Substitutions in a minibinder against a Virgibacillus MaoC/PaaZ protein

The binder covered a patch of β-strands and adjoining loops on a MaoC/PaaZ C-terminal domain-containing protein from Virgibacillus. This surface combined nonpolar side chains with threonines and charged groups. All structures and effects described here were computed, not measured by experiment.

Target sequence: MKFHEFTVDDTFFTDEVHMTKEKIIEFAQAYDPQFLHTDEEAAKEGPYGSITASSFHVLIAVWSEFIKMDILGEDSRGSLGVDKIQWQGPVRPGDTLTGIFKVINIKEITDKTRGIVSLEATILNQRGQEVVKGKIEVFAAV

Starting binder, 65 residues: SNSGMSDETVDTLLSYLVDLLAAARRAGNPEAVREAESAIKALLEKHPGEIWEEKYEEHLRERAQ

Folding the sequences together gives this model.
Amino acid sequence: MKFHEFTVDDTFFTDEVHMTKEKIIEFAQAYDPQFLHTDEEAAKEGPYGSITASSFHVLIAVWSEFIKMDILGEDSRGSLGVDKIQWQGPVRPGDTLTGIFKVINIKEITDKTRGIVSLEATILNQRGQEVVKGKIEVFAAV
Amino acid sequence: SNSGMSDETVDTLLSYLVDLLAAARRAGNPEAVREAESAIKALLEKHPGEIWEEKYEEHLRERAQ
């Protein structure tokens, strides 16, 4: 979709992500090697009573499903940034995640080759609980 | 499912959006009402058929209480 094809309140729903224990540990060992995410025995005694996924893994896994939808596709002109990302709840082995990406703002910029699309990202688990919420800003071609 | 979502996930999304709609109506917030209605419309267009229309009405009835 080109910049002018986006409308405020446009809403996109990602496919499911299945958060297996093996994937949780693999990601965390590489990118977020906290004992809460890598060490099942130590995590049992921790604040969540079980191993949990890295919050960065949760965000990236669902973001990957959004990218696979090819909404921007060839019209992508990079990313401006992220804002007010909040980790609202734990993700445990066996959880299923889905993402809701809503267009909340559209801004023309003076360079005229691209515009800014602000997406509100909400990630839900299989119980309808919000586990991540944030704003992601991307550039779309005019 | 056809969209790469299970029926359970579609129902979870629908339930979540109906909760937002109900909260927006109780708050008397017409912008939030339009936002929730737009998202529900997008979900039902992605998952067409009488089953999801009936589930939507069921979720509404549960909250009208």
């Amino acid at each position: 979709m080109k910049f002018h094809e986006f409308t405020v309140d446009d809403t996109f729903f990602t496919d499911e992500v299945h958060m297996t224990k093996e994937k949780i540990i693999e990601f965390a060992q590489a990118y977020d090697p906290q004992f809460l995410h890598t060490d099942e025995e130590a995590a049992k005694e921790g604040p969540y009573g079980s191993i949990t996924a890295s919050s960065f893994h949760v965000l990236i896994a669902v973001w990957s499903e959004f990218i696979k939808m090819d909404i921007l596709g060839e019209d992508s002109r990079g990313s401006l940034g992220v804002d007010k990302i909040q980790w609202q709840g734990p993700v445990r082995p066996g959880d299923t995640l889905t993402g809701i990406f809503k267009v909340i703002n559209i801004k023309e910029i003076t360079d005229k080759t691209r515009g800014i699309v602000s997406l509100e990202a909400t990630i839900l688990n299989q119980r309808g609980q919000e586990v991540v919420k944030g704003k992601i800003e991307v550039f779309a071609a005019v | 499912s056809n969209s790469g979502m299970s029926d359970e996930t579609v129902d979870t999304l629908l339930s979540y959006l109906v909760d937002l709609l109900a909260a927006a109506r109780r708050a008397g917030n017409p912008e939030a009402v339009r936002e929730a209605e737009s998202a529900i419309k997008a979900l039902l267009e992605k998952h067409p058929g009488e089953i999801w229309e009936e589930k939507y009405e069921e979720h509404l009835r549960e909250r009208a209480q």

Below, target residues are labelled as such, and all others belong to the binder. In the starting model, M5, L13, L17 and L43 gathered around target F13. S6 and T9 hydrogen-bonded to target E16, Y16 lay against target I100, L124 and E130, and E35 formed a salt bridge with target K102. Each candidate was made from the running best, initially this design.

1. M5L/V33I/H47N was computed against the running best and came out flat for binding. In its loop, residue 5 exchanged contact with target F13 for contact with target D15. Residues 33 and 47 had no steady contact before or after. The substitutions were not kept.

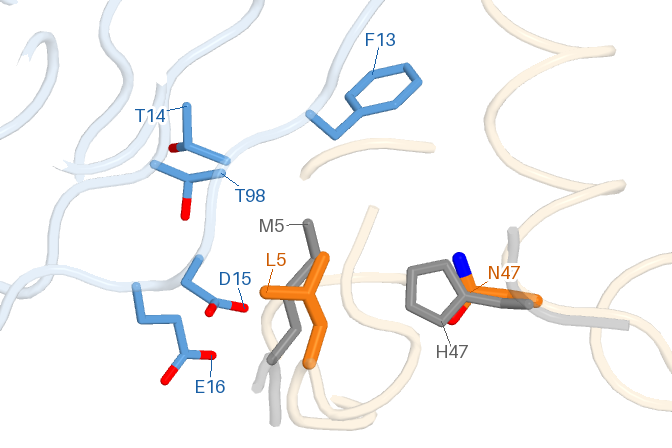
M5L and H47N, with old side chains gray, new ones orange, and target residues including F13 and D15 blue. In every panel, a dashed line is a polar contact in that particular model; only those that persist from model to model count as bonds in the text.

2. G4Q/L13E/L17K appeared highly detrimental to predicted binding, and the candidate could not be placed reliably on the target. G4 had only grazed the surface, but both helix 1 leucines had touched target F13, with L13 also reaching target T98 and I100. Burying charges against this largely nonpolar patch was probably costly.

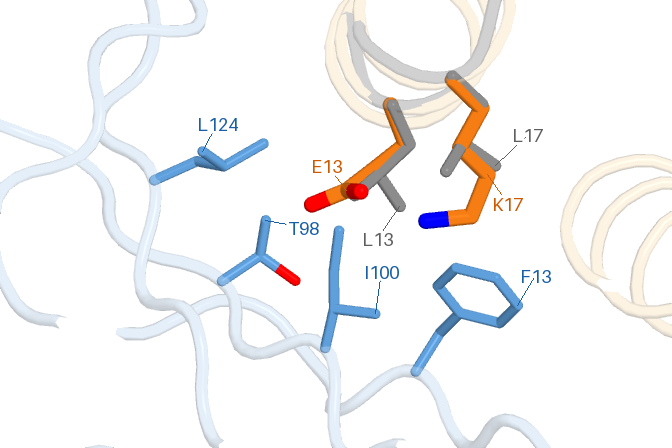
L13E and L17K, overlaid on the earlier design's pose, with target F13, T98 and I100.

3. T12F/E35D/K46I was predicted to be very detrimental to binding, relative to the running best. No dependable bound arrangement emerged. T12 had hydrogen-bonded to the backbone of target Q126, E35 had paired with target K102, and K46 had made only marginal contact. Phenylalanine may have crowded the target loop, or the shorter aspartate may have fallen short of its partner.

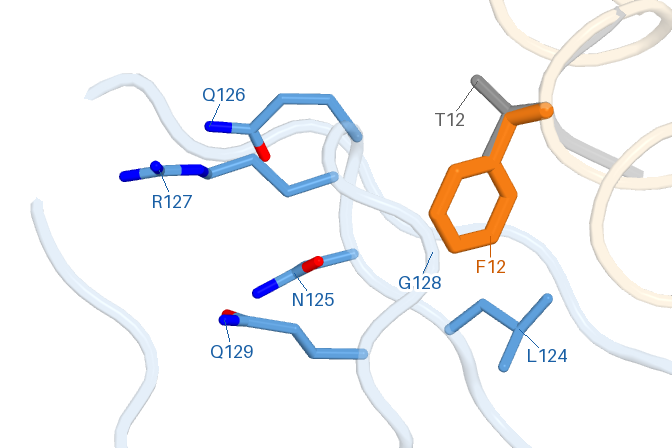
T12F, overlaid on the earlier design's pose, with target L124 through Q129.

4. The computed outcome of L13T/L17V/L43F was negative for binding. All three new residues touched target F13, but the smaller T13 no longer reached target T98 or I100. M5 shifted from target F13 to target D15 and T98, T12 met target R127, and S6 lost a hydrogen bond to target E16. Thinner packing beneath helix 1 was a plausible cause.

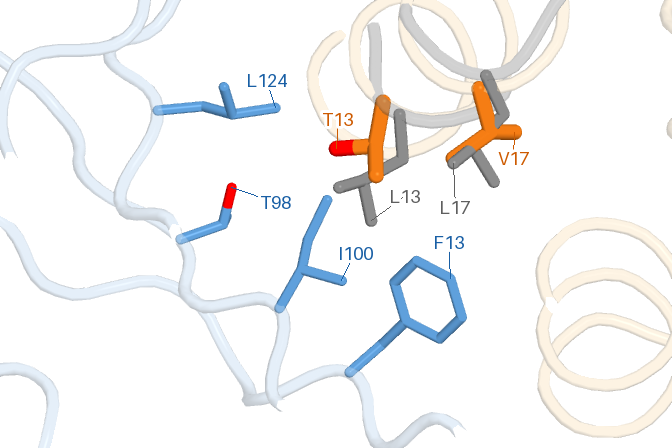
L13T and L17V with target F13, T98 and I100.

5. E54R appeared inconsequential for modelled binding. Neither side chain held a contact with the target from this helix 3 position, which probably explained why reversing the charge mattered so little. E54 was retained.

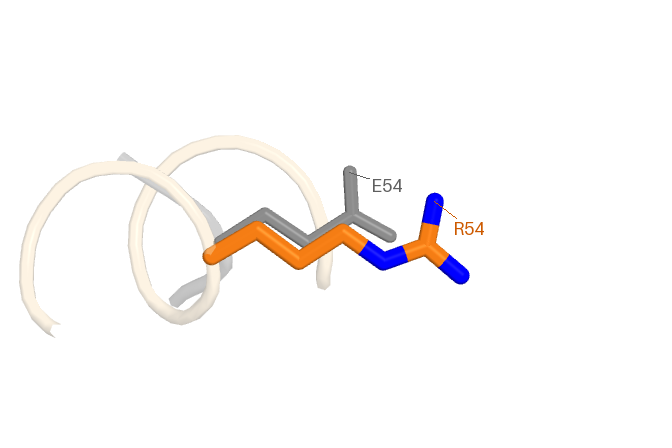
E54R, with no target residue close enough to draw.

6. S3L/A39L/L43G was expected to harm binding greatly, and its position on the target was uncertain. S3 had only brushed target D15, whereas in helix 2, A39 had rested on target T11 and L43 on target F13. Leucine may have been too large at 39, while glycine at 43 removed a packing side chain and could have destabilized the helix.

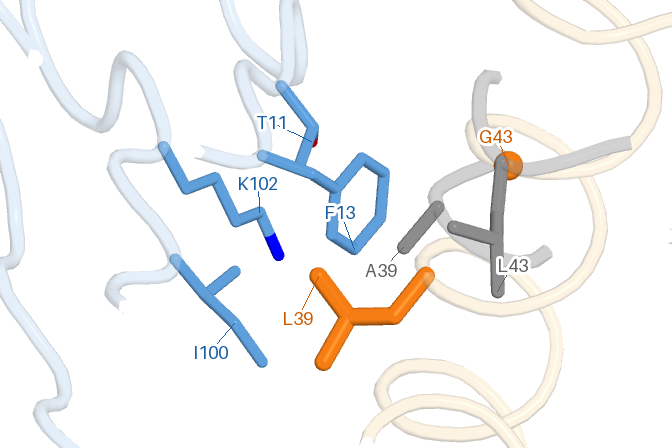
A39L and L43G with target T11 and F13.

7. Computed against the running best, I51L was flat for binding. It exchanged one nonpolar isomer for another in helix 3, and neither engaged the target steadily. The starting design remained the running best.

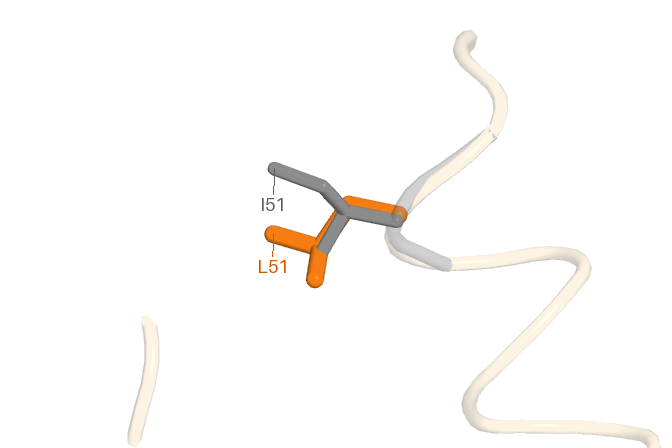
I51L, with no target residue within drawing range.

8. T12D/L17M/L43I appeared severely detrimental to predicted binding and gave no reliable complex. Aspartate could not donate a side-chain hydrogen bond, as T12 may have done to the backbone of target Q126. The other substitutions stayed nonpolar but reshaped two side chains that had met target F13. Any of the three could have contributed.

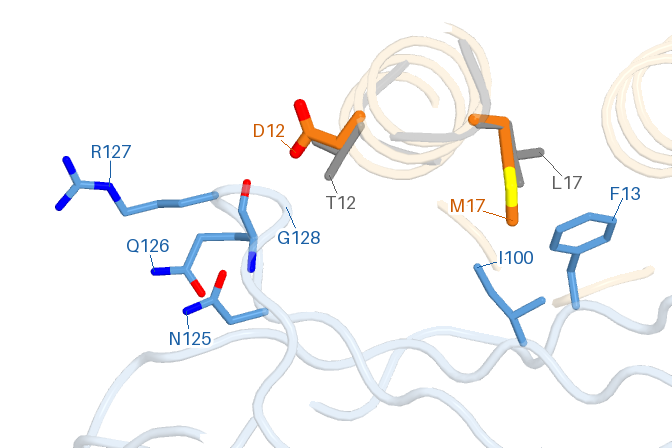
T12D and L17M, overlaid on the earlier design's pose, with target F13, I100 and Q126.

9. T12V/L13I/A32G was predicted to benefit binding and became the running best. V12 lay against target Q126 in place of the threonine's hydrogen bond, suggesting that a nonpolar group of similar size suited this site. I13 kept target F13 and T98 but no longer reached target I100, and K46 gained a hydrogen bond to the backbone of target F13. Residue 32 had no steady contact in either form. The gain could not be assigned to any one substitution.

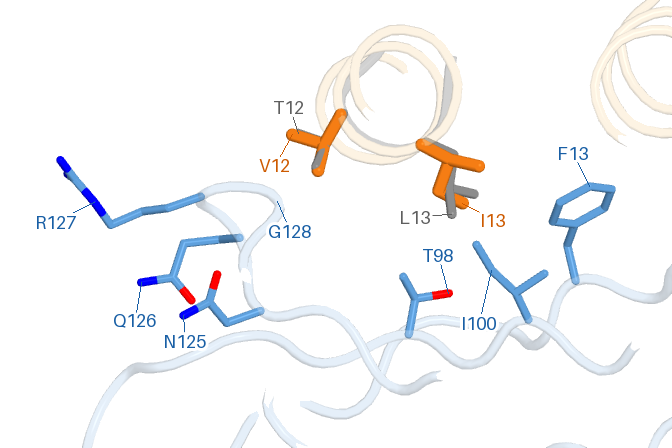
T12V and L13I with target F13, T98, I100 and Q126.

10. For T9F/L17Y/E35R, the computed outcome was strongly negative for binding. F9 spread across more surface, including target T96 and Q126, but gave up the hydrogen bond to target E16. Y17 met target I100 instead of target F13, while Y16 lost its own contact with target I100. R35 formed a salt bridge with target E120, and S38 gained contacts with target D9 and K102. The new aromatic rings may have disturbed the seating of helix 1 despite the added contacts.

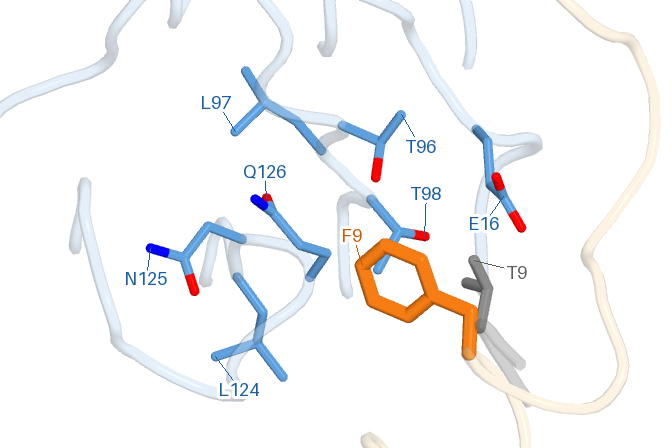
T9F with target E16, T96, T98 and Q126.

11. M5I/I13Q/L43M appeared inconsequential for predicted binding and was not kept. I5 lost contact with target F13, M43 preserved it, and Y16 gained target T122. Q13 still lay against target F13 and T98, adding hydrogen bonds to target T98 and the backbone of target T14. These partners may have offset the cost of burying a neutral polar group.

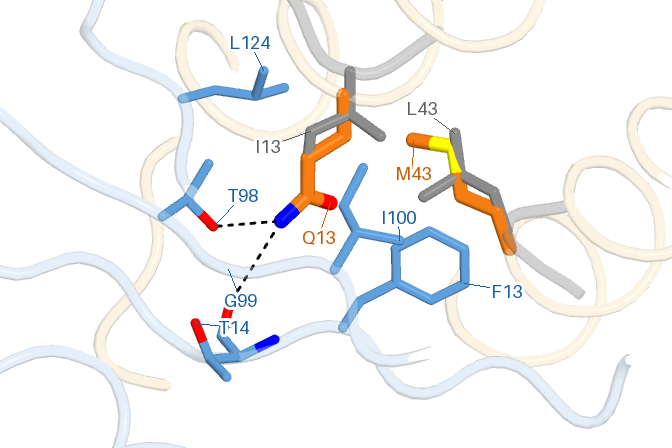
I13Q and L43M with target F13, T14 and T98.

12. V12Y/S38M/L43W was expected to be highly detrimental to binding, and no trustworthy placement was found. V12 had rested on target Q126, S38 had hydrogen-bonded to the backbone of target D9, and L43 had touched target F13. All three side chains grew, so crowding was a reasonable explanation.

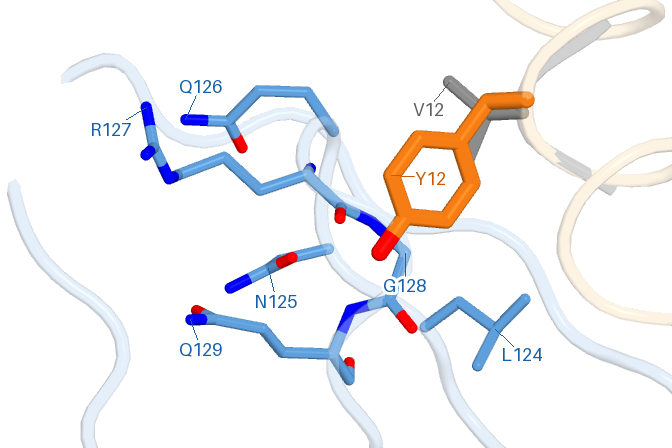
V12Y, overlaid on the earlier design's pose, with target L124 through Q129.

13. V33I alone was computed to be flat for binding. As in candidate 1, the extra carbon at this helix 2 position brought no lasting contact with the target. Valine stayed.

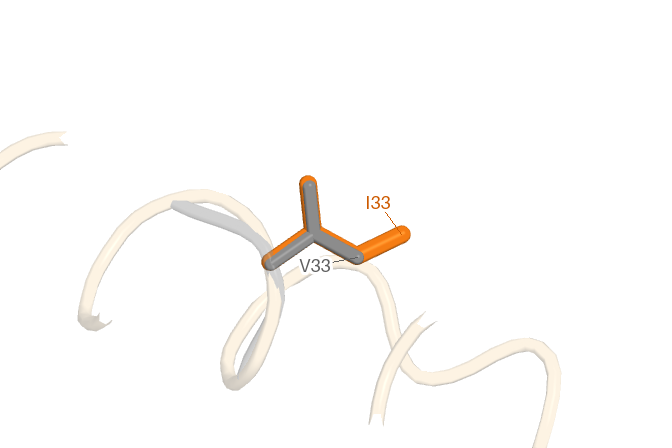
V33I, with no target residue near enough to show.

14. H47F appeared beneficial to modelled binding and was carried forward. Neither residue at this loop position touched the target steadily, and K46 lost its hydrogen bond to the backbone of target F13. The gain belonged to this single substitution, but the contacts did not explain it.

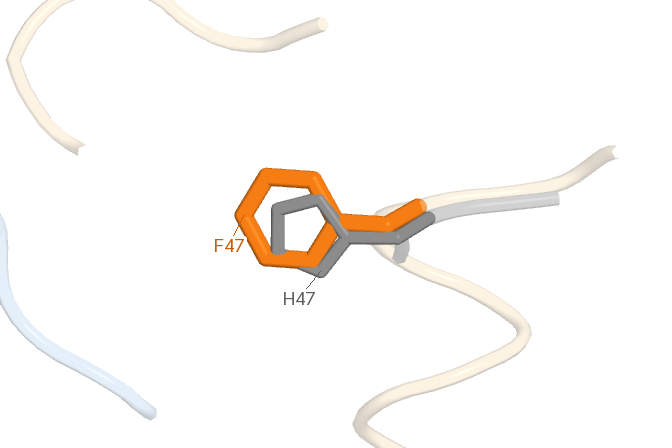
H47F, with no target residue close enough to draw.

15. E35R/S38V/K46I was predicted to weaken binding relative to the running best. R35 formed a salt bridge with target E120 and a backbone hydrogen bond to target K102, but also brought its positive charge near that lysine. V38 touched target D9 without serine's hydrogen bond, and I46 met target F13 as K46 had. Charge repulsion and the lost serine bond may have outweighed the new pairing.

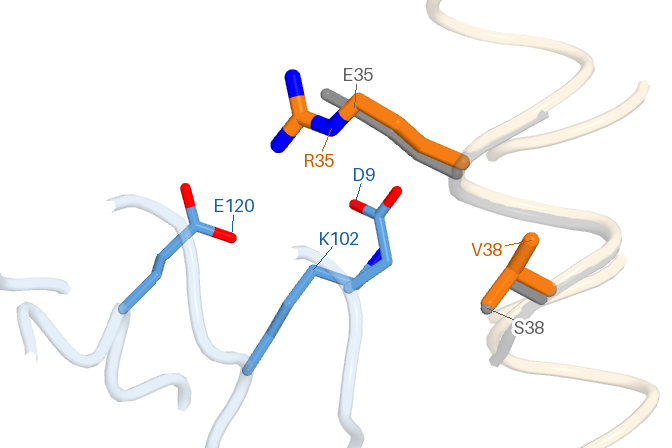
E35R and S38V with target D9, K102 and E120.

16. N29D/E31D/E35R was computed to be positive for binding and became the running best. Residue 35 gave up its salt bridge with target K102 for a backbone hydrogen bond, and no longer held a negative charge near target D9. S38 moved its hydrogen bond to target K102 while resting against target D9. Residues 29 and 31 made no steady contact. Relief of repulsion may have helped, but E35R had also occurred in two poorer candidates and could not be credited alone.

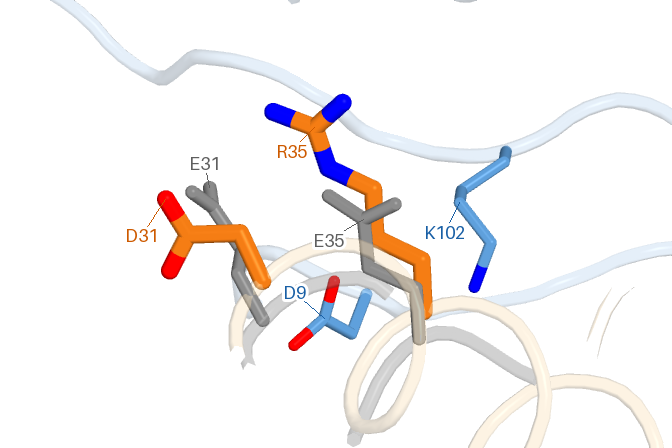
E31D and E35R with target D9 and K102.

17. G4A/R34L/A39E appeared very detrimental to predicted binding. A4 lost the backbone-to-backbone hydrogen bond that G4 by now made with target E16, and L34 lost the arginine's salt bridge with target D9. Residue 39 left target T11 to pair with target K102, while R35 and S38 both lost their bonds to that lysine. The new salt bridge seemed a poor exchange for the existing polar network.

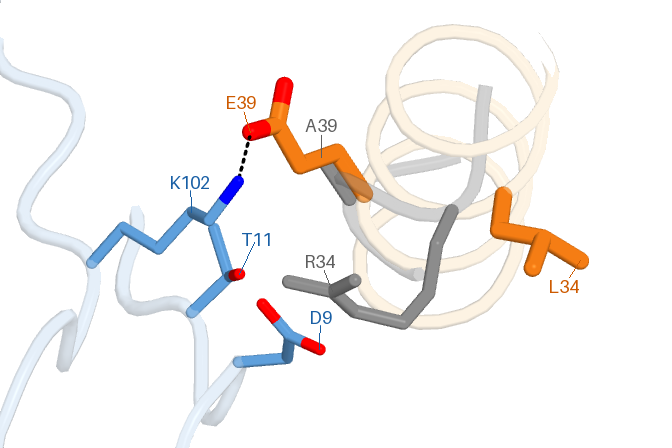
R34L and A39E with target D9, T11 and K102.

18. S6K/L17Q/L43I was expected to impair binding greatly. K6 kept the backbone hydrogen bond to target E16 but lost the side-chain one, and formed no salt bridge despite its charge. Q17 only skimmed target F13, although I43 stayed against it. K46 regained its bond to that residue's backbone, but G4, V12 and S38 all lost contacts. Looser anchoring at target E16 and F13 probably contributed.

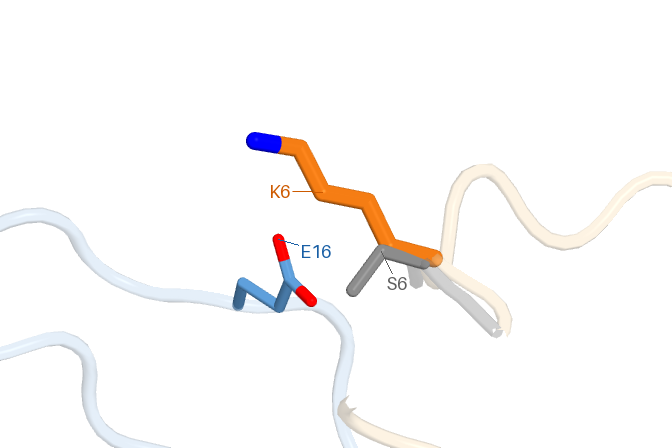
S6K with target E16.

19. The computed outcome of T9H/Y16K/A39Y was strongly negative for binding, with no well-defined complex. T9 had bonded to target E16, and A39 had fitted against target T11, so larger rings may have crowded both sites. Lysine at 16 also lacked the ring and hydroxyl with which tyrosine had covered target I100 and L124 and bonded to target E130.

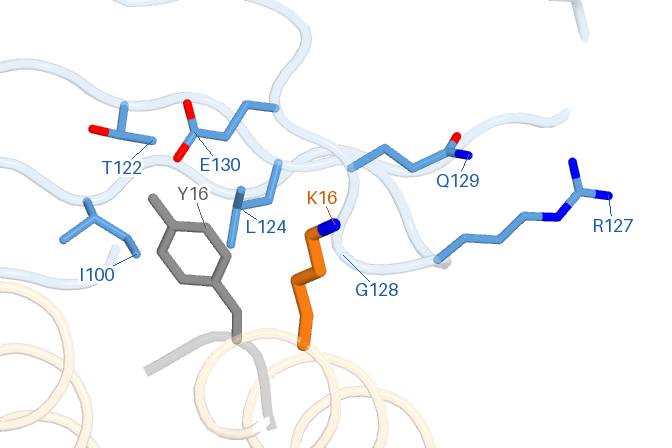
Y16K with target I100, L124 and E130.

The overall best was candidate 16, which carried T12V/L13I/N29D/E31D/A32G/E35R/H47F. It was predicted to bind far better than the starting design, and its interface was modelled with confidence.

Final binder: SNSGMSDETVDVILSYLVDLLAAARRAGDPDGVRRAESAIKALLEKFPGEIWEEKYEEHLRERAQ

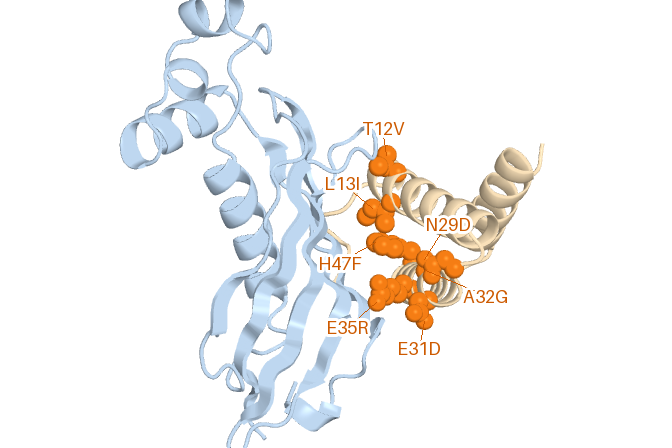
The final complex, with the target pale blue, the binder pale orange, and side chains that differ from the start as orange spheres.

The predictions favored a cluster of moderately sized, mostly nonpolar side chains around target F13, supplied by M5, I13, L17, A42, L43 and K46. Leucine was the best-supported choice at 17 and 43, although one candidate tolerated methionine at 43 together with a hydrogen-bonded glutamine at 13. Beside this cluster, they favored a compact valine at 12 against target Q126 and a tyrosine at 16 across target I100, L124 and E130.

Polar contacts secured the edges. Small residues, G4, S6 and T9, bonded to target E16, while R34, S38 and the backbone of R35 engaged target D9 and K102, with A39 fitting against target T11. Phenylalanine was favored at 47 without any steady contact.

The models argued against charges at 13 and 17, large rings at 9 and 12, anything bulkier than alanine at 39, and glycine or aromatic residues at 43. These cautions were inferred from combined substitutions, but together they suggested that preserving the fit around target F13 and its flanking hydrogen bonds mattered more than adding contacts.